Biochemist: The target is the bacterial toxin CcdB: MAQFDLYRNPNPETNTYIPYLLDVQADLLDVLATRVVAPLYTLESISKPLRYLNPVLEINGERLVLSTAELAAVSAGILAEPVGNVQRYRDEVIAALDFTFTGI

The starting binder is a nanobody: DVQLVESGGGLVQAGGSLRLSCAASGFTISEYNMYWGRQAPGKGREWVSGIVGFSGLEAYAKSVKGRFTISRDNAKNTLYLQMNNLKPEDTALYYCARLDLAENFKTYWGQGTQVTVSS

Where do they meet?

Structural biologist: Numbering sequentially along each chain, the binder's CDR3 covers target N9, N11, L21, P39 and A72. CDR1 and CDR2 meet target Y41 and E70, while CDR2 and the adjoining framework pair with the backbone of target S45 and S47. The framework also reaches target E13 and Y17. These structures and binding effects are computed estimates that still need experimental confirmation.

Biochemist: In the binder's CDR3, F105 rests against target N9, L21, V74 and I78, with a backbone hydrogen bond to N11. Might the F105→L mutant be expected to bind more poorly?

Structural biologist: No, it is predicted to bind better, and becomes the baseline. Leucine keeps the target N11 bond and L21 contact and adds P10, although binder W47 loses its hydrogen bond to target Y17. The smaller hydrophobic side chain may fit more easily beside this loop.

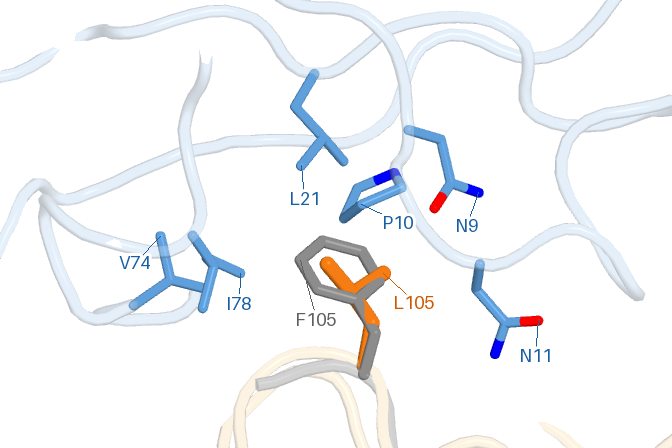
Binder F105→L, with the old side chain gray, the new one orange, and target N9, P10, N11, L21, V74 and I78 blue. In every panel, a dashed line is a polar contact in that particular model; some don't hold up in repeat predictions, and the text doesn't count them.

Biochemist: Binder N33, in CDR1, hydrogen-bonds to target E70. Is N33→L an upgrade over the baseline?

Structural biologist: No, it is predicted to be a large downgrade, so asparagine stays. The mutant has no reliable modelled placement, but leucine cannot donate a hydrogen bond and may leave that carboxylate without a partner.

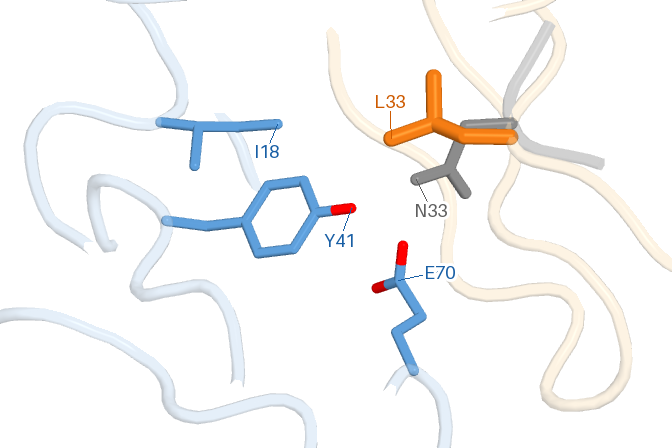
Binder N33→L with target I18, Y41 and E70.

Biochemist: Does L57→G, in CDR2, make the binder stickier?

Structural biologist: That leucine lies against target P49, and without it the binder is expected to be far less sticky, so it stays. The bound arrangement is too uncertain to describe. Glycine removes hydrophobic surface and can loosen the backbone, and either could account for the loss.

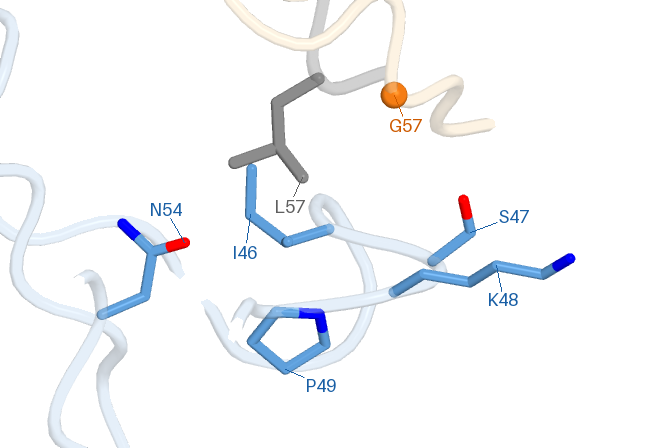
Binder L57→G beside target I46, S47, K48, P49 and N54.

Biochemist: CDR1's Y35 hydrogen-bonds to target E13 and touches T14. Is the effect of Y35→H on affinity positive, negative or null?

Structural biologist: Negative in the prediction, so tyrosine remains. Histidine and binder W47 both gain hydrogen bonds to target Y17, but binder positions 35, 45 and 95 lose contacts with target E13. The new bonds apparently cannot replace that cluster around the glutamate.

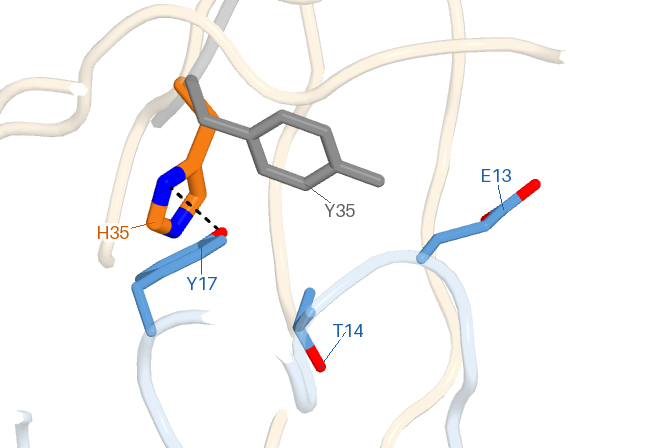
Binder Y35→H with target E13, T14 and Y17.

Biochemist: CDR3's N104 hydrogen-bonds to target S75, including its backbone, and leans on I78. Can I order N104→I without worrying about losing binding?

Structural biologist: Binding is expected to hold steady, though the swap is not carried forward. Isoleucine lies against target N9 and P10, with a backbone bond to N11, and binder L101 picks up target A72. The new contacts may offset those given up.

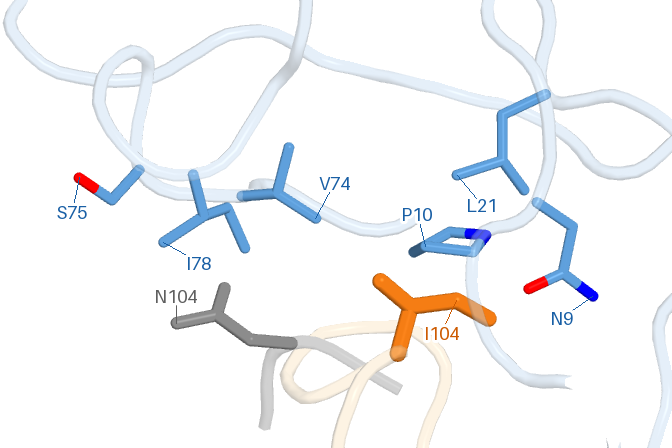
Binder N104→I among target N9, P10, L21, V74, S75 and I78.

Biochemist: What is the expected outcome of binder Y35→S relative to the baseline?

Structural biologist: This removes the ring that reaches target E13 and T14, and predicted binding is impaired, so the baseline stands. Serine only grazes target Y17. Binder W47, Y60 and L101 gain contacts, but R45 and Y95 again lose theirs with target E13. Both replacements suggest that tyrosine's reach matters more than polarity alone.

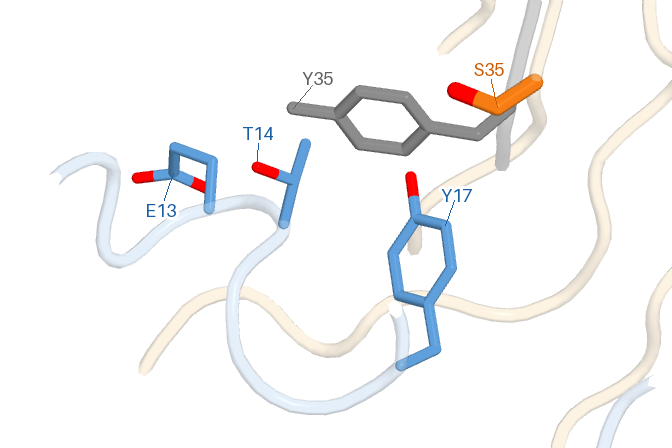
Binder Y35→S with target E13, T14 and Y17.

Biochemist: CDR3's T107 hydrogen-bonds to target N11. Might T107→S weaken binding?

Structural biologist: No, better binding is expected, and this mutant is the new baseline. Serine keeps the same bond, so the contacts do not explain the gain. Perhaps the hydroxyl settles more comfortably without threonine's methyl group.

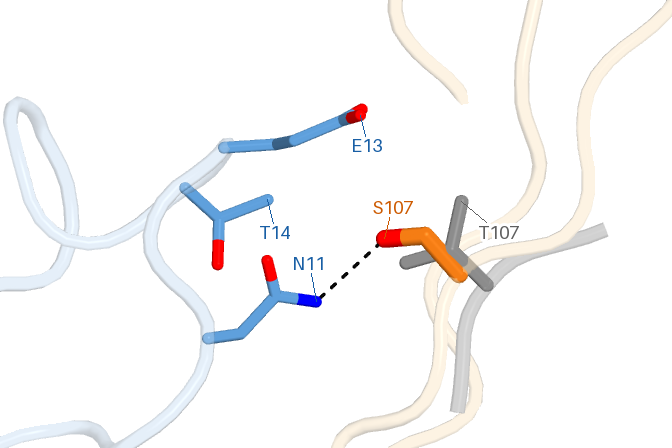
Binder T107→S near target N11, E13 and T14.

Biochemist: CDR2's E58 uses its backbone to hydrogen-bond with target S47. Is E58→L an upgrade?

Structural biologist: No, it is a predicted sideways move and is not kept. The backbone-to-backbone bond survives, while binder L101 gains target A72 and binder W109 loses its packing against target E13. Main-chain pairing probably explains why such a different side chain is tolerated.

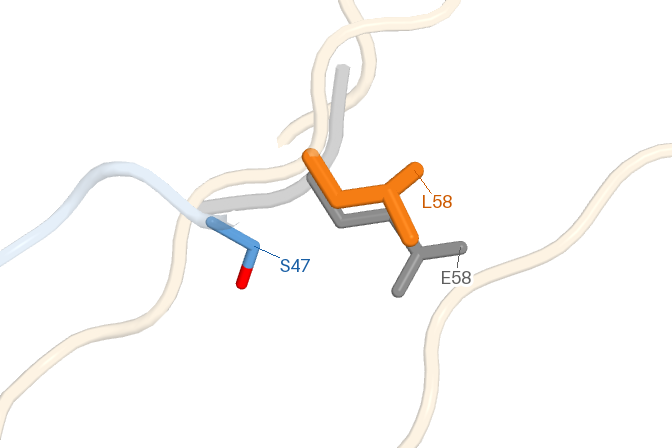
Binder E58→L beside target S47.

Biochemist: In the current baseline, binder N33 hydrogen-bonds to target Y41 and E70. Does N33→L make this version stickier?

Structural biologist: No, it is computed to be much less sticky, and is set aside. Leucine touches target Y41 but makes neither bond. Binder N104 also loses a bond to target S75, although binder W47 and L101 gain contacts. Hydrophobic packing seems a poor substitute for hydrogen bonding at this polar spot.

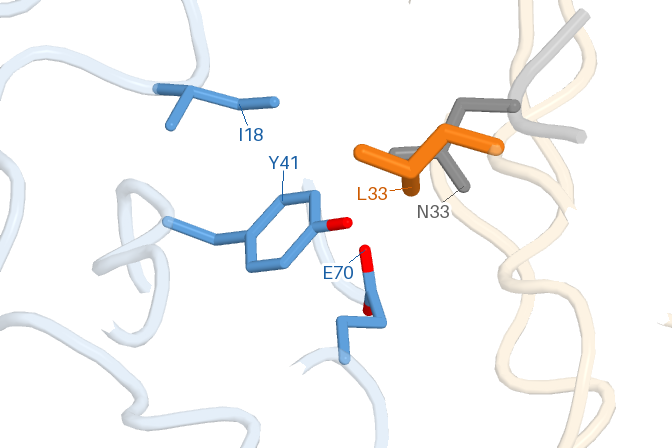
Binder N33→L near target I18, Y41 and E70.

Biochemist: CDR2's A59 sits against target Y17 and S45. Is the effect of A59→V positive, negative or null?

Structural biologist: Null for predicted affinity, so alanine stays. Valine keeps those contacts and also reaches target I46. There appears to be room for a branched side chain, but little reward for filling it.

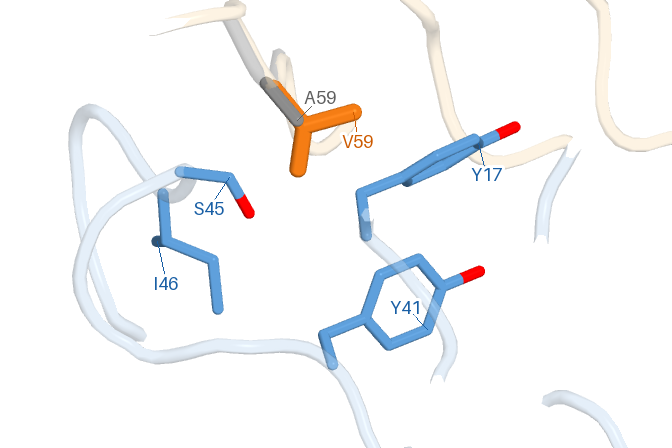
Binder A59→V with target Y17, Y41, S45 and I46.

Biochemist: Binder S107 still hydrogen-bonds to target N11. Can I order S107→Q without risking binding?

Structural biologist: No, binding is predicted to drop sharply, so serine is retained. There is no dependable model of this complex. Since serine also outperforms threonine, I suspect space is tight and glutamine is too long, despite its ability to hydrogen-bond.

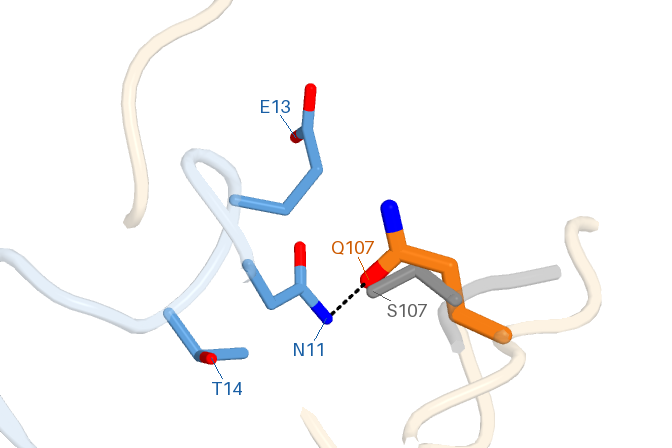
Binder S107→Q near target N11, E13 and T14.

Biochemist: CDR2's V52 presses against target Y41 and E70. Give me the expected outcome of V52→G against the baseline.

Structural biologist: Predicted binding improves, making this the baseline. Glycine hardly contacts either residue, but binder S55 now hydrogen-bonds to target E70, binder N33 bonds to target Y17, and binder Y35 packs against target E13. Binder N104 loses its bonds to target S75, and binder W109 its packing on target E13. Removing the valine may let neighbouring polar groups approach more closely.

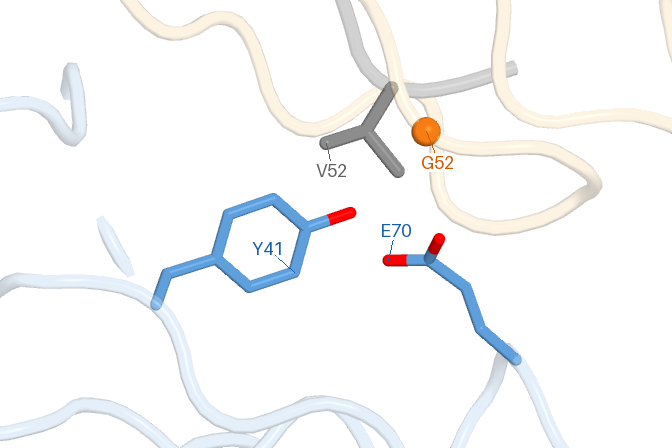
Binder V52→G beside target Y41 and E70.

Biochemist: CDR2's F54 only brushes target A69. Might the F54→R mutant bind more poorly?

Structural biologist: No, similar binding is expected, and the baseline is unchanged. Arginine makes equally little contact there, though binder N33 loses its bond to target Y17. This position is probably too peripheral for a ring or a charge to matter much.

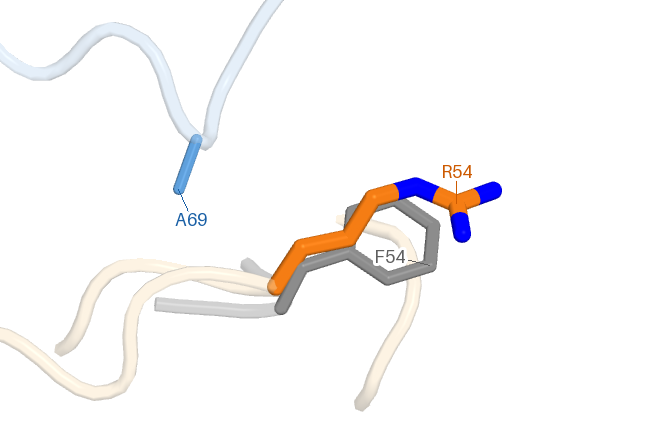
Binder F54→R beside target A69.

Biochemist: CDR3's L101 nestles against target P39, E70 and A72. Would L101→F be an upgrade?

Structural biologist: No, the prediction is a downgrade, so leucine stays. The ring keeps target P39 and A72 and trades E70 for I18. Binder L105 gains target P10, but binder N33 loses its bond to target E70, and binder N104 loses its P10 contact and its bond to the target's I78 backbone. The extra bulk may displace its neighbours.

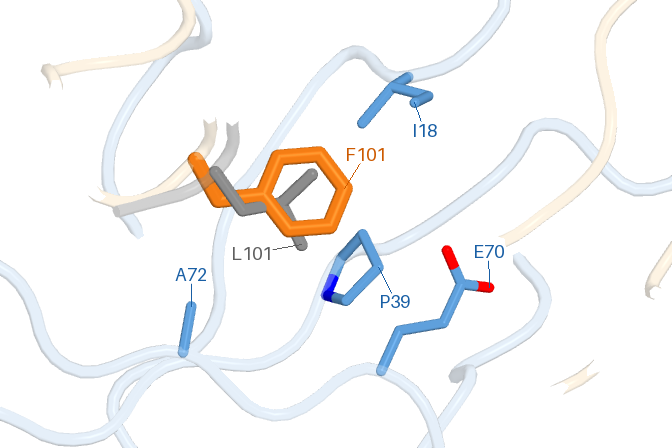
Binder L101→F among target I18, P39, E70 and A72.

Biochemist: Binder N33 now hydrogen-bonds to target Y17, Y41 and E70. Does N33→R make the binder stickier?

Structural biologist: No, far less sticky by prediction, so asparagine remains. Arginine bonds to and packs against target Y41 and forms a salt bridge with E70, but loses the Y17 bond. Taken with leucine, this suggests the position needs a side chain that is both compact and polar.

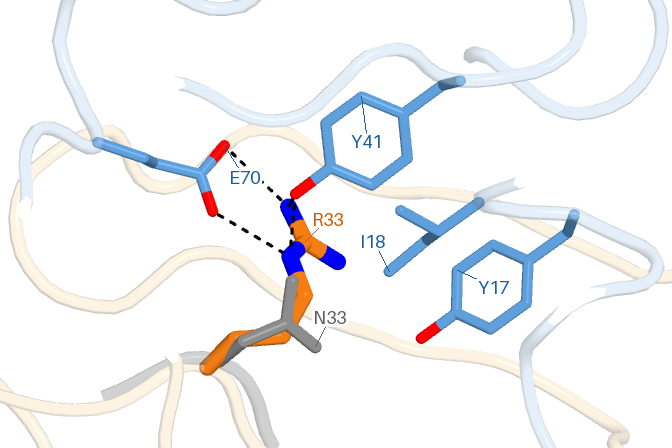
Binder N33→R with target Y17, I18, Y41 and E70.

Biochemist: CDR3's A102 skims target A72, A73, V74 and I78. Is A102→S positive, negative or null for affinity?

Structural biologist: The computed effect is null, and the swap is left out. Serine lies just as loosely against the same residues, and its hydroxyl seems to find no partner.

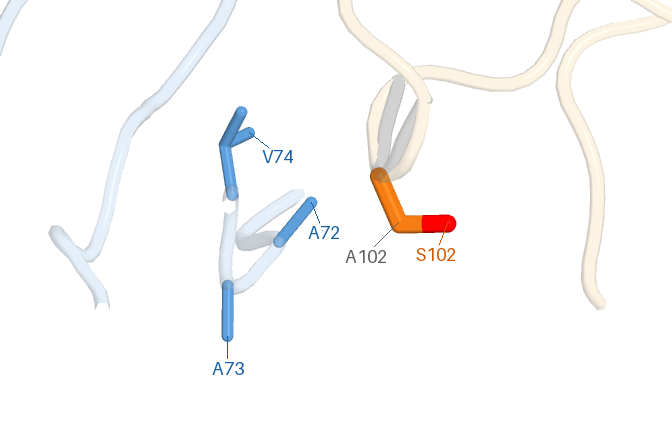
Binder A102→S near target A72, A73 and V74.

Biochemist: Which design comes out best overall?

Structural biologist: The one carrying F105→L, T107→S and V52→G, which is predicted to bind far better than the start and has a confidently modelled interface.

Its sequence is: DVQLVESGGGLVQAGGSLRLSCAASGFTISEYNMYWGRQAPGKGREWVSGIGGFSGLEAYAKSVKGRFTISRDNAKNTLYLQMNNLKPEDTALYYCARLDLAENLKSYWGQGTQVTVSS

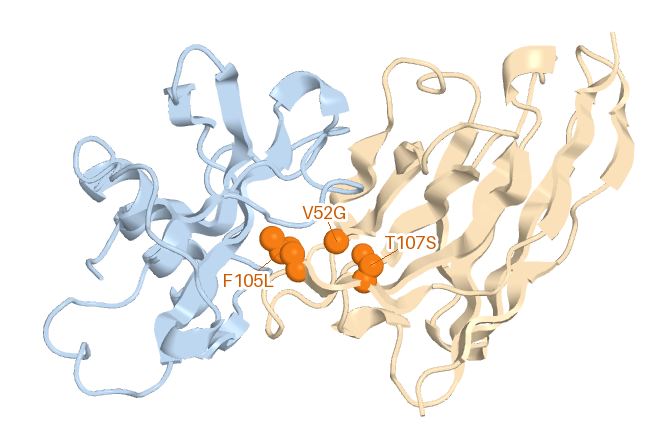
The final complex, with the target pale blue, the binder pale orange and the side chains that differ from the start as orange spheres.

Biochemist: What does this target want from a binder?

Structural biologist: The predictions favor a compact polar residue at binder position 33, where asparagine links target Y17, Y41 and E70, and a tyrosine at binder 35 to engage target E13 alongside the framework. In CDR2 they favor glycine at 52 and leucine at 57, with the backbones of binder 58 and 60 paired to target S47 and S45. In CDR3 they prefer leucine to phenylalanine at both 101 and 105, and a small hydroxyl side chain at 107 for target N11.

Binder positions 54, 58, 59, 102 and 104 tolerate the swaps tried, with no clear predicted gain. The changes to avoid are a hydrophobic or long charged residue at 33, shorter side chains at 35, glycine at 57, and extra bulk at 101 or 107.